Substitutions in a minibinder against Q553D3

The starting design was a 95-residue minibinder that laid a four-stranded sheet across a mostly helical face of its target, the protein with UniProt accession Q553D3.

Target sequence: NRFKSVNELYSTELSYLNSLLILRDFYFIPMEVEARVTKLFKSEEINKVFSNLKSILQISTEITHLLEERLSVSPVKIGDIFVKFAPIFKIYVEYVNNFDKVAPQLKAMTENPQSKKFFSEQRNKSRVATDINSLLIMPVQRCPRYELLLREILKHTQEDHVEFKNIKSAYESIKDINKYINDR

Starting design: GSRVQLFIMVYGDSPEKLREFAERVIEEARKLAEKLGGKIRVEVSLDGNRLFIVITIKGLTPEEAKEIAERLKELAEELAKKLGLEVYIVEEIRK

Binder residues Phe7, Met9, Phe52 and Val90 covered a hydrophobic patch formed by target Ile59, Phe85, Ile88 and Ile91. Beside it, binder Arg3 and Arg94 formed salt bridges with target Glu62, and Arg94 also reached Glu69. All structures and outcomes here were computed, and none was checked by experiment.

The first candidate combined S45N and F52V, and was predicted to bind worse than the start. Binder Ser45 had only grazed the target, whereas Phe52 had rested against target Ser55, Ile59, Ile88 and Ile91. Valine may have covered that patch poorly, but the pose was unreliable and neither substitution was tried alone.

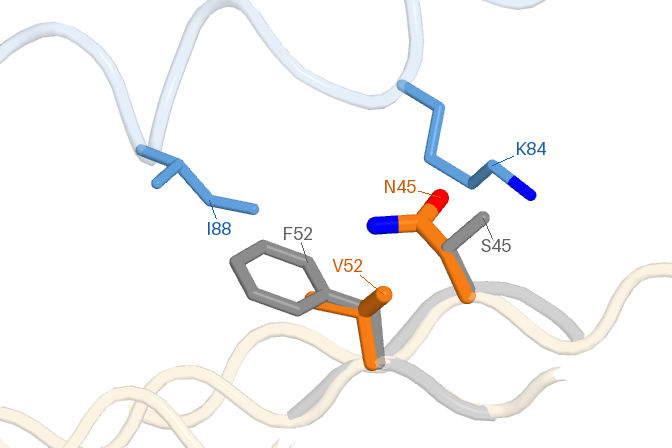
F52V and S45N with target Lys84 and Ile88, the old binder overlaid on the new pose (old side chains gray, new ones orange, target residues blue). Here and below, any dashes link polar atoms that lie close in one sampled model; the text follows the consensus of the predictions, so the two can differ.

Introduced into the starting design, S45N with E92N produced a predicted loss in binding. Binder Glu92 had sat near the like-charged target Glu62, but had also contacted Leu66 and paired with Lys84. Losing that salt bridge may have outweighed any relief of repulsion, although the uncertain pose and accompanying S45N left the cause open.

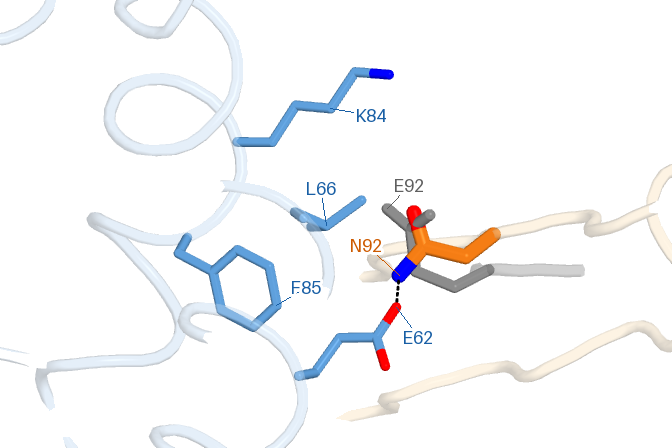
E92N with target Glu62, Leu66, Lys84 and Phe85.

Modeling suggested that, with S45T and L46E, the binder gained affinity. Binder Thr45 brushed target Gln58, and position 46, previously without steady contact, made a backbone hydrogen bond to target Lys54. The pose shifted: binder Asp47 left the like-charged target Glu94 and met Lys54, binder Met9 reached target Ile88, and binder Arg3 exchanged target Glu62 for Glu69. Reduced repulsion may have helped, but neither substitution could be credited alone. Both were carried forward.

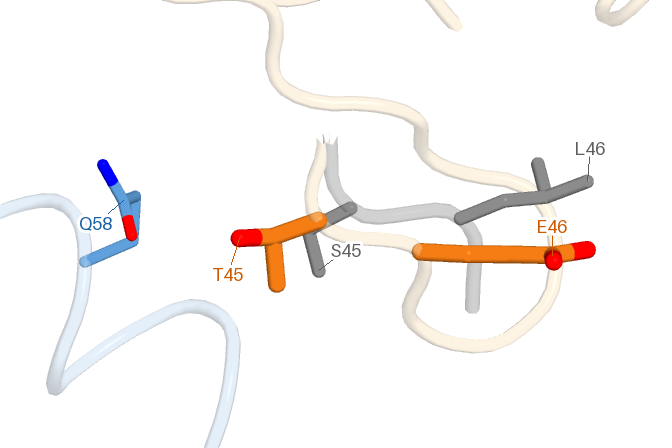
S45T and L46E with target Gln58, the old binder overlaid on the new pose.

Set against the best design so far, the T45S and E46R candidate was a weaker predicted binder, and it could not be placed reliably. Arginine could in principle keep the backbone bond to target Lys54, so charge repulsion from that lysine, or loss of the threonine methyl, may have been responsible.

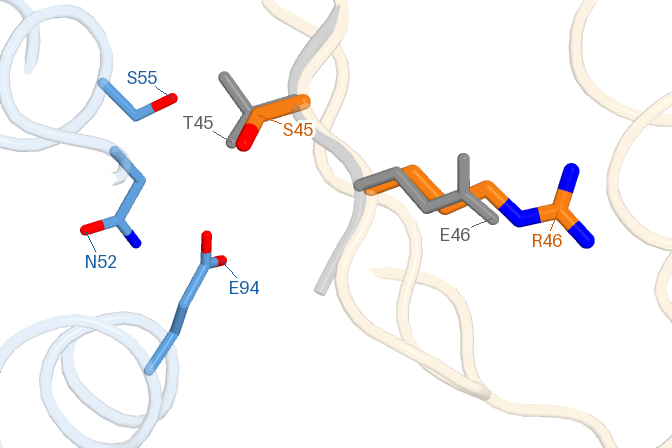
T45S and E46R with target Asn52, Ser55 and Glu94, the old binder overlaid on the new pose.

For the F52H candidate, the modeled interface bound worse. Histidine kept the phenylalanine's contacts with target Ser55 and Gln58 and added a hydrogen bond to Ser55. That bond apparently did not compensate for a smaller, more polar ring beside the hydrophobic patch.

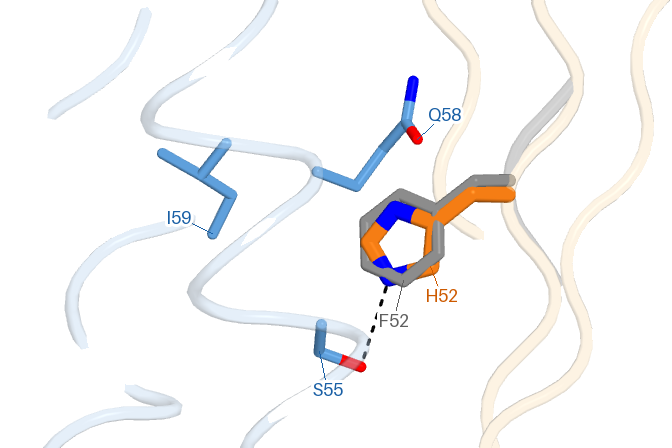
F52H with target Ser55, Gln58 and Ile59.

Introducing F7L and T45S into the best design so far lowered predicted binding. Binder Phe7 had spanned target Gln58, Glu62, Phe85 and Ile88, a surface that leucine might fill less well. No dependable pose emerged, and T45S may have shared in the loss.

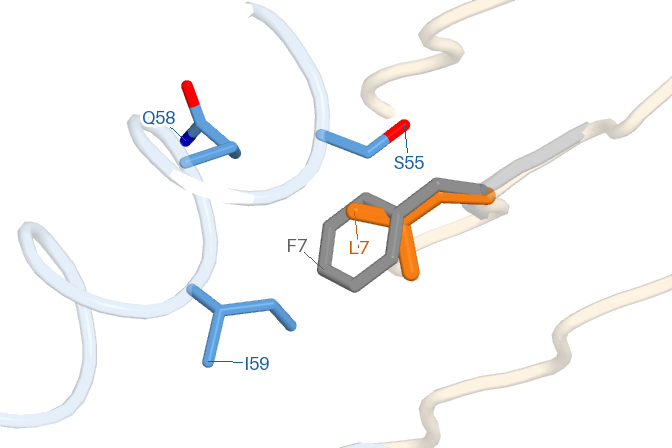
F7L with target Ser55, Gln58 and Ile59, the old binder overlaid on the new pose.

With T45S and R50Q, modeling suggested a large loss of affinity. Binder Arg50 had lain against target Ile91 and formed a salt bridge with Glu94, which the shorter, neutral glutamine could not reproduce. This was a plausible cause, but the new pose was uncertain and R50Q was not isolated.

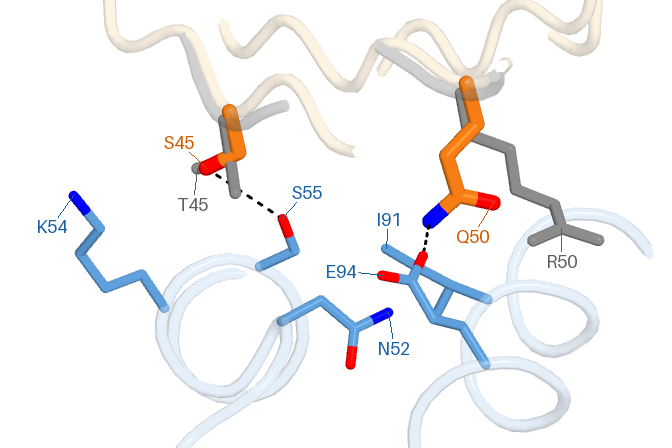
R50Q and T45S with target Asn52, Lys54, Ser55, Ile91 and Glu94, the old binder overlaid on the new pose.

The Y11E candidate was predicted to be a far stronger binder than the best design so far. Binder Tyr11 had made no lasting contact, whereas glutamate formed a salt bridge with target Lys90. Elsewhere, binder Arg50 and Tyr88 gained hydrogen bonds to target Ser55 and Lys90, respectively, and binder Phe52 regained target Ile59. A complementary charge at the rim seemed to help seat the sheet. Y11E was carried forward.

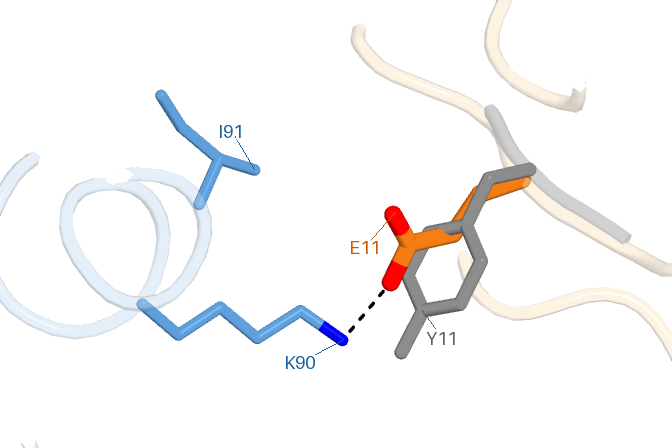
Y11E with target Lys90 and Ile91.

For Q5S, the computed interface bound about as well as before. Binder Gln5 had hydrogen-bonded to target Glu62, which the shorter serine scarcely reached, so that bond apparently contributed little. Gln5 stayed in place.

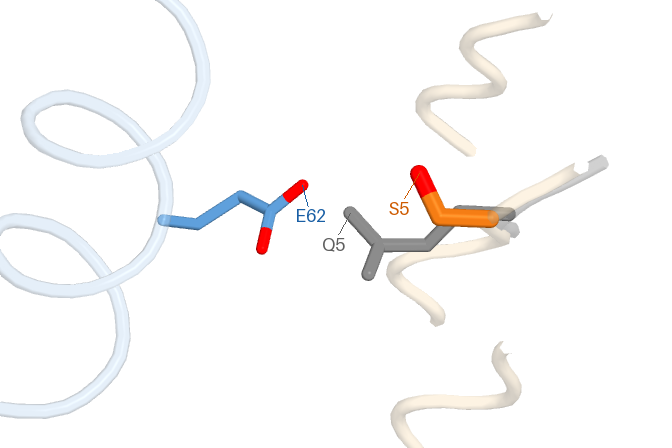
Q5S with target Glu62.

Introduced into the best design so far, E11I produced a slight predicted loss in binding. Isoleucine made no stable contact, and the salt bridge to target Lys90 disappeared, as did the hydrogen bond from binder Arg50 to target Ser55. The small penalty suggested that the earlier gain owed something to removing tyrosine as well as to adding charge.

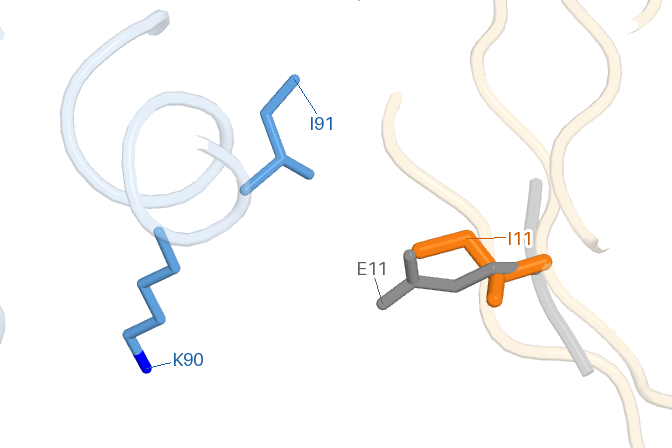
E11I with target Lys90 and Ile91.

Modeling indicated that Q5R raised affinity. Arginine replaced the glutamine's hydrogen bond to target Glu62 with a salt bridge, lay along Glu62 and His65, and hydrogen-bonded to His65. Its length and charge appeared to suit this acidic stretch of helix, even though binder Tyr88 lost its hydrogen bond to target Lys90. Q5R was carried forward.

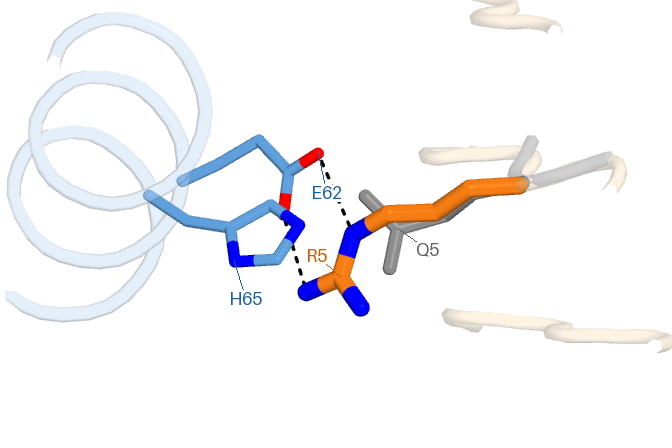
Q5R with target Glu62 and His65.

Compared with the best design so far, the R3S candidate was a roughly equivalent predicted binder. Serine gave up the salt bridge to target Glu69, but binder Arg94 settled more closely against that glutamate, perhaps compensating. Arg3 was retained.

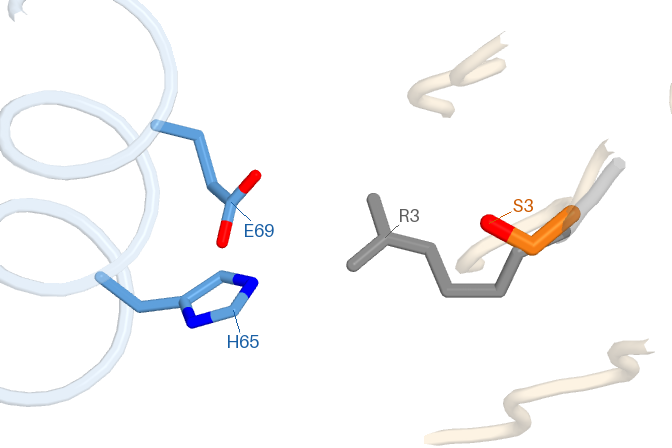
R3S with target His65 and Glu69.

For D47T, the interface was predicted to bind far worse. Binder Asp47 had nestled against target Asn52 and Lys54 and hydrogen-bonded to Ser55, including its backbone. Threonine contacted target Glu94 instead, and the pose shifted. Aspartate is well suited to accepting backbone hydrogen bonds near the start of a helix, and it probably anchored this edge of the sheet.

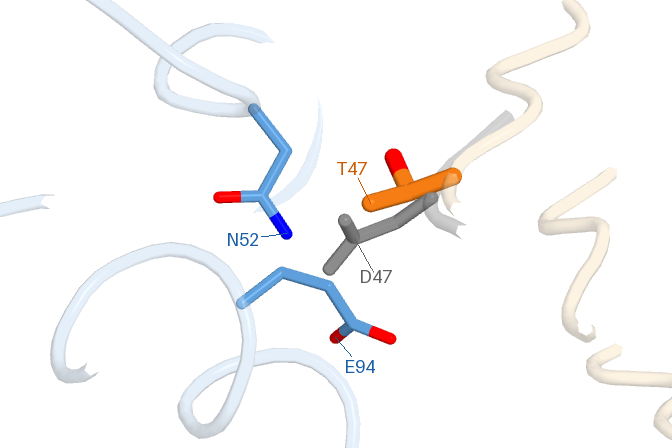
D47T with target Asn52 and Glu94, the old binder overlaid on the new pose.

Placed in the best design so far, T45L produced essentially no net change in predicted binding. Binder Thr45 by then hydrogen-bonded to target Gln58, while leucine leaned against both Lys54 and Gln58. Broader packing may have offset the lost bond, and Thr45 was kept.

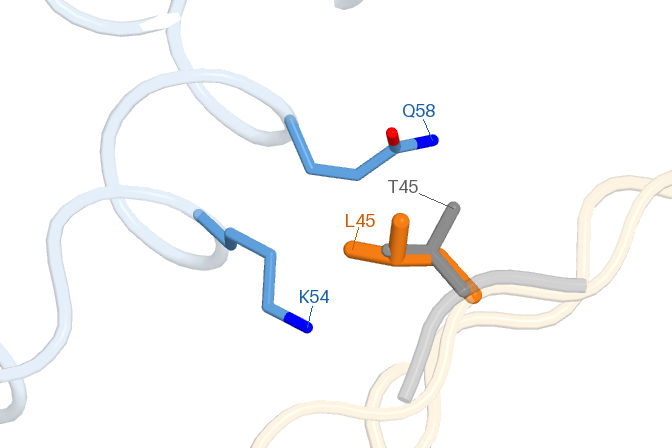
T45L with target Lys54 and Gln58.

The best design overall carried Q5R, Y11E, S45T and L46E. It was predicted to bind far better than the start, with a confidently modeled interface.

Final design: GSRVRLFIMVEGDSPEKLREFAERVIEEARKLAEKLGGKIRVEVTEDGNRLFIVITIKGLTPEEAKEIAERLKELAEELAKKLGLEVYIVEEIRK

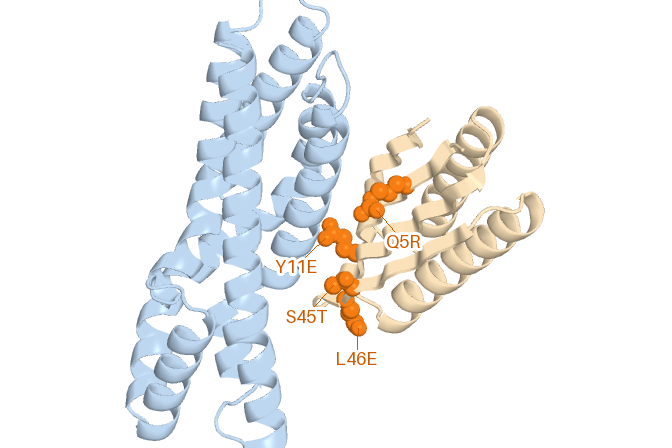
The whole final complex, with the target pale blue, the binder pale orange and the side chains that differ from the start as orange spheres.

The predictions favored a binder with a hydrophobic center and a rim matched to the target's charges and hydrogen-bonding groups. The clearest preferences were for aspartate at binder position 47 against target Ser55, glutamate at 11 facing target Lys90, arginine at 5 reaching target Glu62 and His65, and phenylalanine over histidine at 52. Binder Phe7, Met9, Tyr88 and Val90 covered the hydrophobic patch. Support for keeping binder Phe7, Glu46, Arg50 and Glu92 was less direct, since each was changed only alongside position 45.

Binder position 3 tolerated serine, and position 45 accepted threonine or leucine. Every candidate that introduced serine or asparagine at 45 fared worse, though always with a second substitution. The predictions argued most directly against threonine at 47, tyrosine at 11 and a more polar ring at 52, even one that added a hydrogen bond.